Designing a minibinder against a STAS domain-containing protein

Our target, a STAS domain-containing protein, has this sequence: MVKTSRKTQRLAIQDDMTIYNAPEQKTRLLTALSGCDELELDLSQISDMDTAGFQLLVLAKREAIRAGKALNVVEHSKAVTDLLDLYNMASYFGDPVVIPAREQENRRNKPAA

Our starting design is this 63-residue minibinder: MIKSEEEFEEVKREVRKFLKKRLKKKGKIEKFKRKHDLYLNSGTMTDEEAGEVAYDIYKNIKN

A model of the two together, with the target as the first chain:
């Protein structure tokens, strides 16, 4: 069986995402995106993110859309969630406003209605 | 679409105004100067990339 469906890659960012490492993080994001059809970002280990880091996420999402690819943030740290809330852009990366762990457990046990 | 430097500066001003207002409401305006008044520019993003990013952010804050 040959799968002609989309190739999914997961990237875990271990460093902070700030103005101080933005060029390296840009390269990391775009290189990973170039190698797949769907990129799942694990941002749970990011303890510090500033506006420069956030703008890189927006850039990467725009590049994915242009290339017909998907980019979704599948795990968040508090630093990341706070920025998503500040910008009112939680759904921009494929997720609703995220409340880690507690929200997922409640949702799992309570279907609609 | 952003078509000029003046339009780009207006978009940046509106985004900054939005962020300042929200941080002030949360009692966190001091964080704006340290973490959120930074802008990616020519060393990491091209002018075209920066404009497109700023425009997407701008669109989202208008909702």
């Amino acid at each position: 069986m040959v799968k002609t469906s989309r190739k999914t890659q997961r990237l875990a960012i271990q460093d902070d995402m700030t103005i101080y490492n933005a060029p390296e993080q840009k390269t990391r994001l775009l290189t990973a995106l170039s190698g797949c059809d769907e990129l799942e970002l694990d941002l749970s280990q990011i303890s510090d993110m500033d506006t420069a880091g956030f703008q890189l996420l927006v850039l990467a999402k725009r590049e994915a859309i242009r290339a017909g690819k998907a980019l979704n943030v599948v795990e968040h740290s508090k630093a990341v969630t706070d920025l998503l809330d500040l910008y009112n852009m939680a759904s921009y990366f494929g997720d609703p406003v995220v409340i880690p762990a507690r929200e997922q457990e409640n949702r799992r046990n309570k279907p609609a209605a | 679409m952003i078509k000029s430097e003046e339009e780009f500066e207006e978009v940046k001003r509106e985004v900054r105004k939005f962020l300042k207002k929200r941080l002030k409401k949360k009692g966190k305006i001091e964080k704006f100067k340290r973490k959120h008044d930074l802008y990616l520019n020519s060393g990491t993003m091209t002018d075209e990339e920066a404009g497109e990013v700023a425009y997407d952010i701008y669109k989202n804050i208008k909702n």

The target site has a hydrophobic centre, including Phe54, Val58, Leu59, Leu86 and Tyr87, bordered by the charges of Lys26, Asp48, Arg62 and Asp85. The binder covers it with two helices and the long loop between them. Nothing here comes from measurement; structures and effects are all predicted. Each candidate adds substitutions to the best binder so far, the incumbent, and is compared with it.

1. We begin with R22N and D56N, and predicted binding trails the starting design's by far. Binder Arg22 normally hydrogen-bonds to the backbone of target Asp85 and Leu86, while binder Asp56 pairs with target Arg62 and hydrogen-bonds to target Tyr92. With two neutral asparagines, the binder cannot be placed reliably. We may have removed two anchors at once.

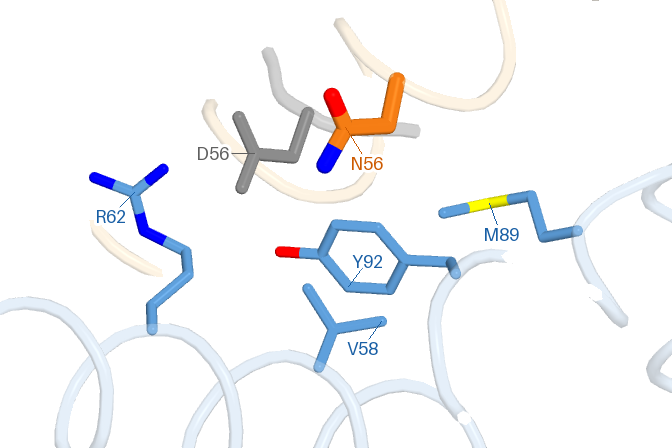
D56N beside target Val58, Arg62, Met89 and Tyr92, with the old side chain gray, the new one orange and target residues blue. Throughout, dashed lines are the polar contacts of just the one model drawn; the text goes by what most predictions agree on, which may be fewer bonds.

2. Next come L19I, Y39F and M45L, and the modelled variant appears to be a stronger binder. Binder Ile19 keeps the leucine's contacts with target Leu86 and Tyr87. Position 39 gives up a marginal contact with target Gln55. Where binder Met45 rested on target Leu59, leucine grazes target Lys26, Gln55, Leu56 and Leu59. The loop may settle better, since the backbones of binder His36 and Asp37 gain hydrogen bonds to target Tyr87 and Thr51. We cannot credit any one substitution, and all three pass into the new incumbent.

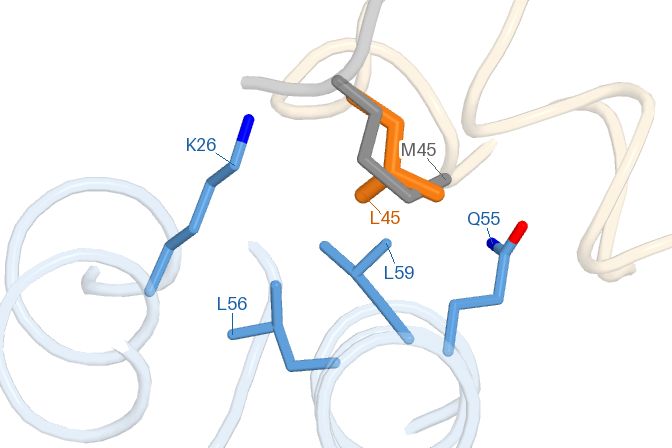
M45L among target Lys26, Gln55, Leu56 and Leu59.

3. With T46L and I57S, computed affinity falls far below the incumbent's. Binder Thr46 only brushes target Lys26, but binder Ile57 nestles among target Phe54, Val58, Tyr87 and Met89. No dependable arrangement emerges for the variant, plausibly because a small, polar serine cannot cover that hydrophobic patch.

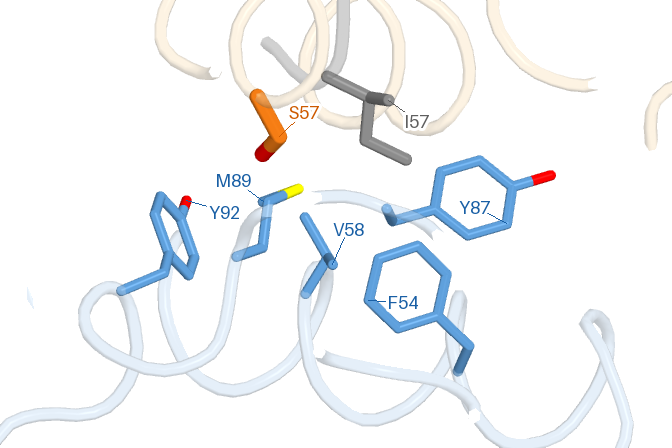
I57S, laid onto the earlier design's pose, with target Phe54, Val58, Tyr87, Met89 and Tyr92.

4. R22L and D37L are expected to leave the binder much less able to bind. Binder Leu22 still meets target Leu86, but a hydrocarbon side chain cannot supply arginine's hydrogen bonds or its salt bridge to target Asp85. Position 37 also loses its backbone bond to target Thr51, so either substitution could be responsible.

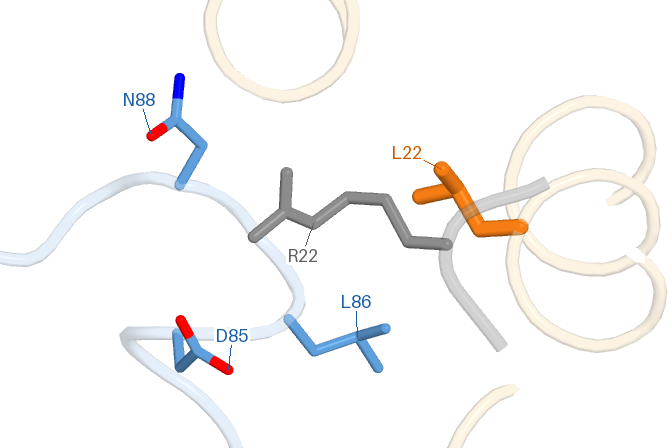
R22L beside target Asp85, Leu86 and Asn88.

5. The candidate carrying F18V, R34L and V53A is predicted to bind more loosely than the incumbent. Position 18 lets go of target Tyr87 and Asn88, and position 34 loses a faint contact with target Thr51. Binder Val53 spans target Gln55, Val58 and Leu59, whereas alanine reaches only Val58. The smaller side chains probably bury too little surface.

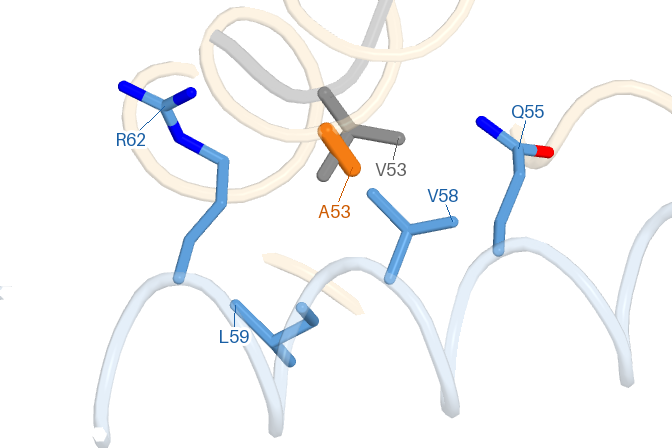
V53A facing target Gln55, Val58, Leu59 and Arg62.

6. After R22Y and V53N, predicted affinity is reduced. Binder Asn53 stays against target Val58 and Leu59 and adds hydrogen bonds to target Gln55 and Arg62. Binder Tyr22, however, merely skims target Leu86 and Asn88, without arginine's polar bonds. The new bonds may not repay that loss, or the cost of taking an amide out of water.

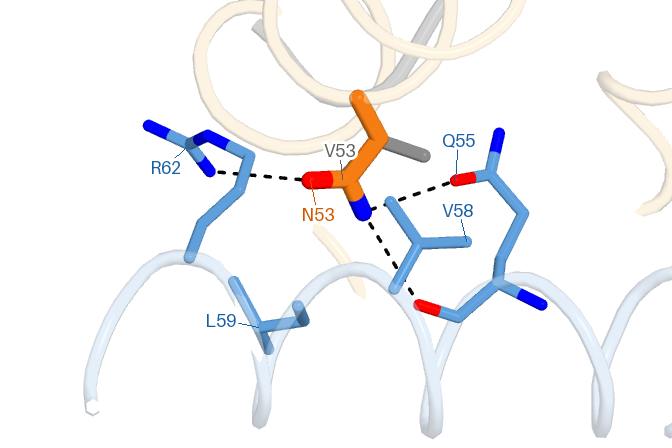
V53N facing target Gln55, Val58, Leu59 and Arg62.

7. Now take L38A, L45F and N60M, whose modelled binding lags far behind the incumbent's. Binder Phe45 makes fuller contact around target Leu56 and Leu59, and binder Met60 trades a hydrogen bond to target Asn88 for contact with target Tyr92. But binder Ala38 abandons target Phe54 and Gln55. Extra packing elsewhere apparently fails to compensate.

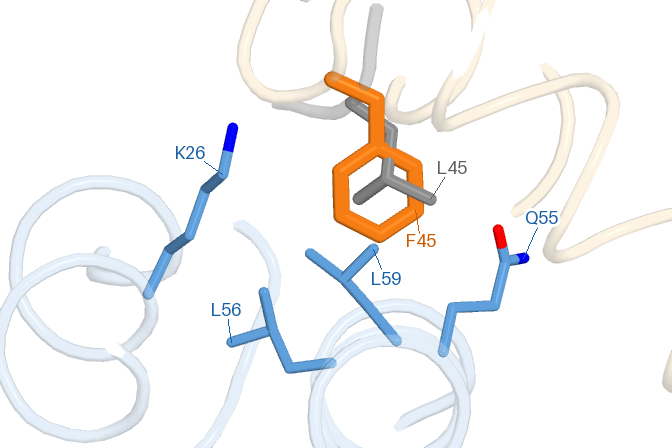
L45F among target Lys26, Gln55, Leu56 and Leu59.

8. Modelled with K26E, D37E and L38R, the design looks like a weaker binder. Reversing the charge of binder Lys26 removes its salt bridge to target Asp85. In the loop, position 37 releases target Thr51, and the new arginine leaves target Phe54 and Gln55, just grazing target Ile19. A charged group seems a poor replacement for leucine there.

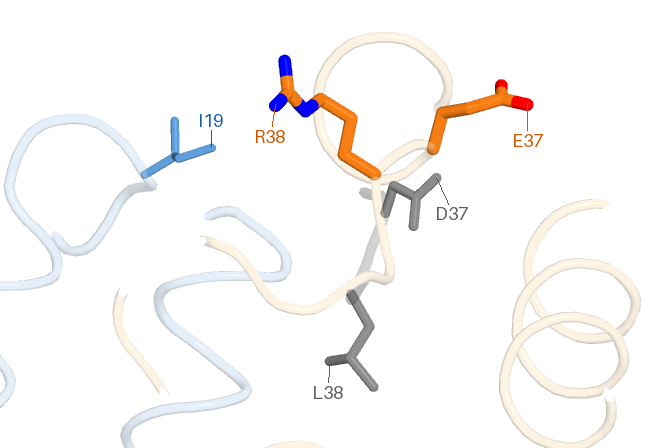
L38R and D37E near target Ile19, with the old binder laid onto the new pose.

9. The affinity predicted for R22H, L38N and N41V falls far short of the incumbent's. Binder His22 hardly reaches target Leu86, and binder Val41 loses asparagine's bonds to target Thr51 and Gln55. Binder Asn38 turns from target Phe54 toward target Ile19, Asp50 and Ala52. The whole binder shifts, suggesting that the original residues help hold it in register.

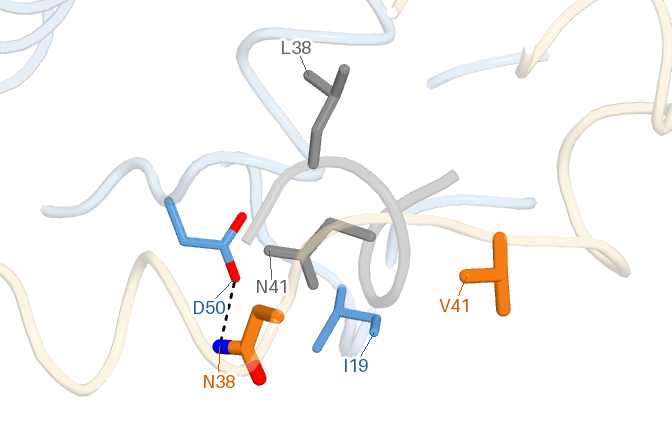
L38N and N41V near target Ile19 and Asp50, with the old binder laid onto the new pose.

10. We expect N41L, T44I and I57M to leave the binder less able to bind. Binder Leu41 lacks the amide that bonded to target Thr51. Binder Ile44 keeps its backbone bond to target Lys26 but leaves target Ala22. Binder Met57 picks up target Gln55 while losing target Val58 and Met89, so shape may matter as much as hydrophobicity.

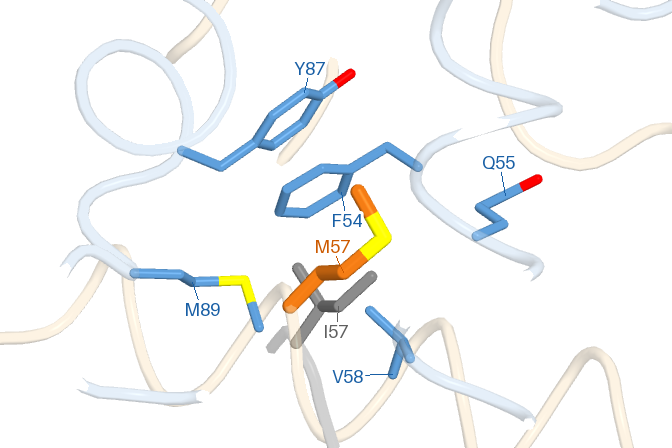
I57M among target Phe54, Gln55, Val58, Tyr87 and Met89.

11. For E49R, V53Y and D56E, the prediction is a much looser binder. The complex is too uncertain for us to read new contacts, so we reason from the old ones. Arginine replaces the acidic partner of target Lys26, tyrosine may crowd the space beside target Val58, and glutamate lengthens the acid serving target Arg62 and Tyr92.

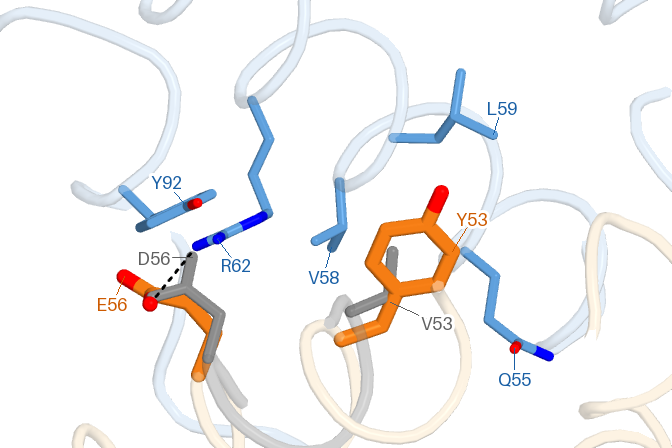
V53Y and D56E with target Gln55, Val58, Leu59, Arg62 and Tyr92.

12. Computed affinity drops after D37L, L38M and I61L. Binder Leu61 firms up a slight contact with target Tyr87. Meanwhile position 37 loses its backbone bond to target Thr51, and binder Met38 leaves target Phe54 and Gln55. Even a hydrophobic replacement for that leucine, at least in this combination, seems to unsettle the loop.

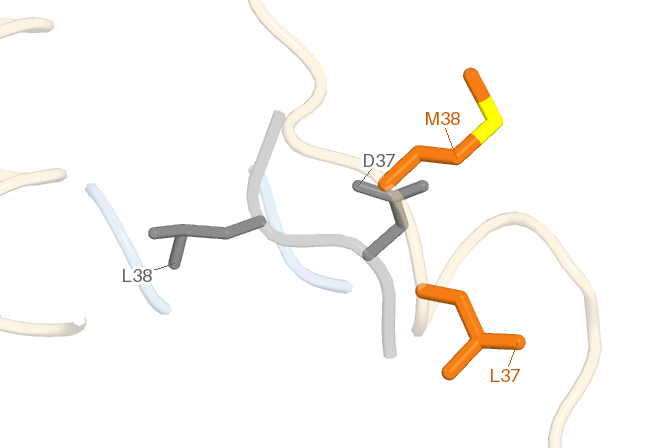
L38M and D37L, with the old binder laid onto the new pose and no target residue near enough to draw.

13. With S42N and E49D, predicted binding trails the incumbent's. Position 42 exchanges a light touch on target Gln55 for a hydrogen bond to the backbone of target Ile19, but neighbouring binder Asn41 loses its contacts. Binder Asp49 retains target Leu59 without the salt bridge to target Lys26. The charge is the same, but the reach is probably too short.

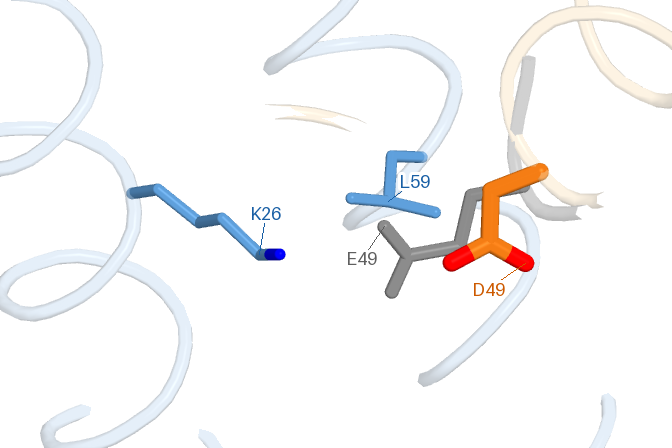
E49D beside target Lys26 and Leu59.

14. The E49R, E52F and D56E variant is modelled as a far weaker binder. Binder Arg49 still lies against target Leu59 but cannot pair with target Lys26. Binder Phe52 adds contact with target Val58, while binder Glu56 leaves target Arg62 and Tyr92 for target Met89. Losing both salt bridges likely outweighs the added packing.

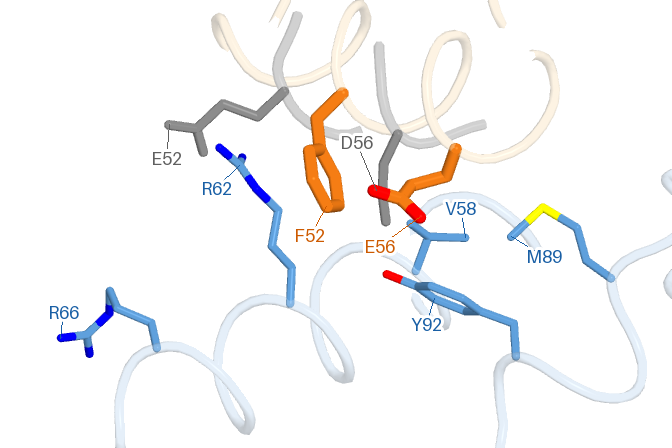
D56E and E52F with target Val58, Arg62, Arg66, Met89 and Tyr92.

15. I19A, L45S and E49D confer a predicted affinity far beneath the incumbent's. All three side chains shrink. Binder Ala19 keeps target Leu86 but loses target Tyr87, binder Ser45 has no lasting contact, and binder Asp49 again misses target Lys26. The interface is presumably thinned in several places together.

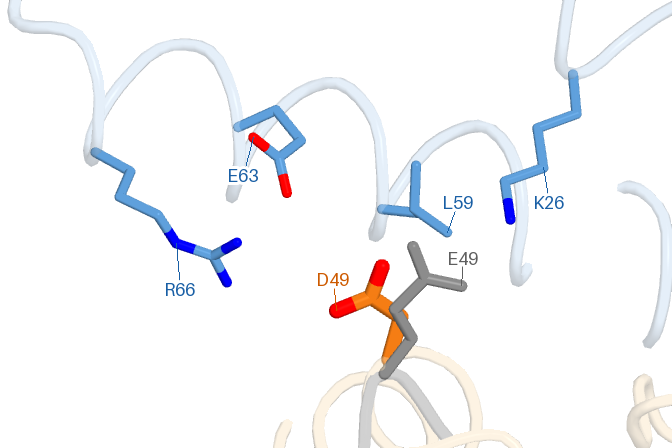
E49D with target Lys26, Leu59, Glu63 and Arg66.

16. V53M and D56E are predicted to leave the design far less able to bind. Binder Met53, though larger than valine, holds only target Val58, and binder Ile57 loses that same residue. Binder Glu56 keeps the salt bridge to target Arg62 but not the bond to target Tyr92. Longer side chains may stop this helix from seating closely.

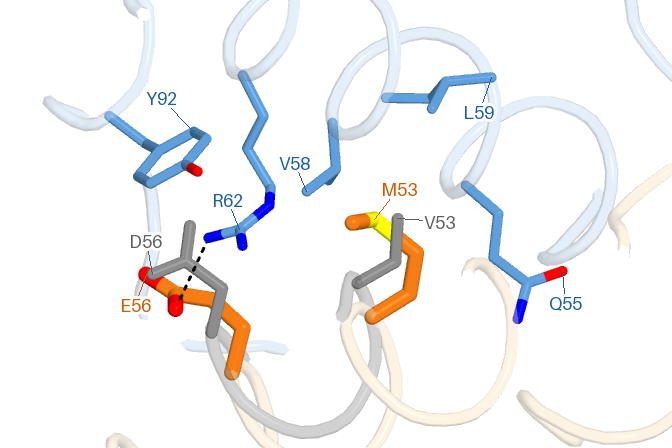
V53M and D56E with target Gln55, Val58, Leu59, Arg62 and Tyr92.

17. With N41T, I57F and N60F, the binder is expected to hold much more loosely. Binder Phe57 meets the same target residues as isoleucine, and binder Phe60 swaps its hydrogen bond to target Asn88 for wider packing. Binder Thr41 loses the bonds to target Thr51 and Gln55. The binder shifts, taking its Leu38 off target Phe54, perhaps through added bulk or a loosened loop.

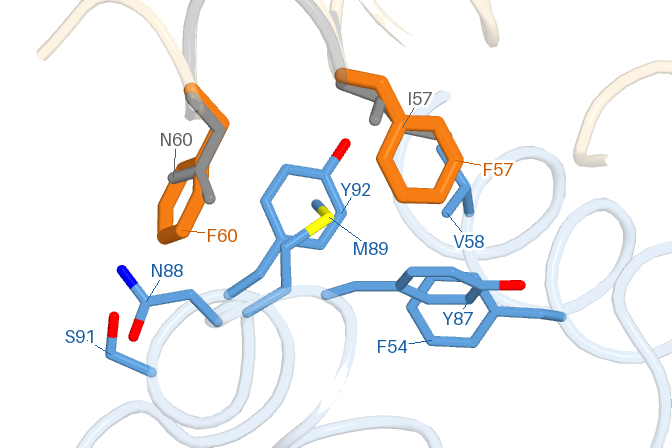
I57F and N60F with target Phe54, Val58, Tyr87, Asn88, Met89 and Tyr92.

18. After K28I and H36Y, predicted affinity improves. Binder Tyr36 preserves histidine's contact with target Leu86 and its backbone bond to target Tyr87, and the larger ring also reaches target Leu83. Next door, binder Lys35 regains a salt bridge to target Asp48, although binder Arg22 loses its own to target Asp85. Position 28 makes no persistent contact before or after. Tyrosine's packing is a plausible explanation, but we cannot separate the two substitutions, and both join the incumbent.

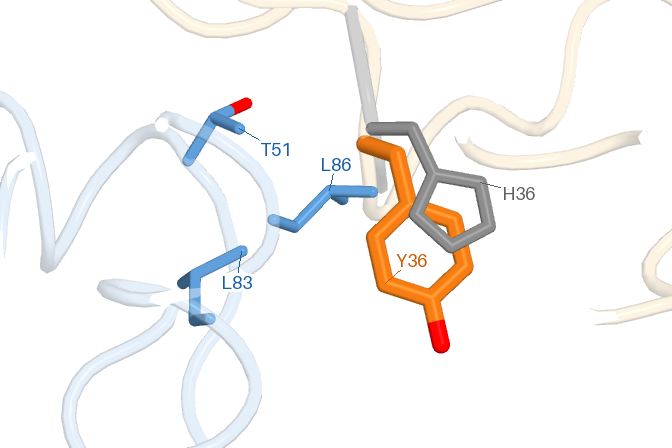
H36Y beside target Thr51, Leu83 and Leu86.

That candidate is our best overall. It carries L19I, K28I, H36Y, Y39F and M45L, has a confidently modelled interface, and is predicted to bind far better than the starting design.

Here is its sequence: MIKSEEEFEEVKREVRKFIKKRLKKKGIIEKFKRKYDLFLNSGTLTDEEAGEVAYDIYKNIKN

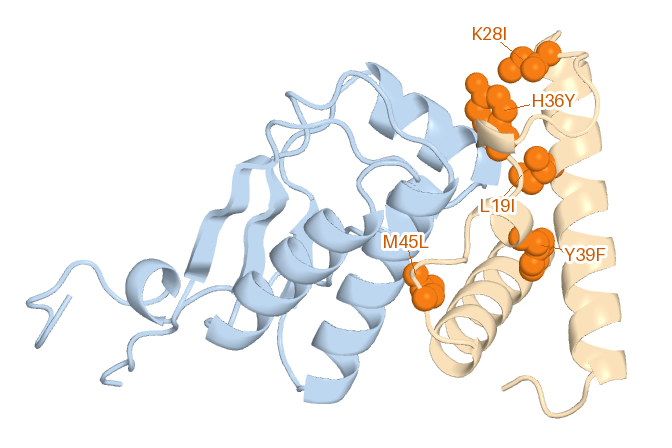
The final complex, with the target pale blue, the binder pale orange and side chains that differ from the start as orange spheres.

So what does this target want? Our substitutions come in groups, which makes each preference an inference. On the binder's first helix, the predictions favor substantial hydrophobic residues at 18 and 19 against target Leu86 and Tyr87, arginine at 22 to bond with the target backbone, and lysine at 26 opposite target Asp85.

In the binder's loop, they favor tyrosine at 36 over target Leu83 and Leu86, leucine at 38 against target Phe54, and aspartate at 37 and asparagine at 41, which bond to target Thr51 through backbone and side chain respectively.

On the binder's second helix, they favor compact, branched valine at 53 and isoleucine at 57 around target Val58. These are accompanied by acids of particular length: glutamate at 49 for target Lys26, and aspartate at 56 for target Arg62 and Tyr92.

The predictions argue against reversing those charges, exchanging one acid for the other, resizing positions 53 and 57, or gaining a contact at the edge while the loop loses its hold on the centre.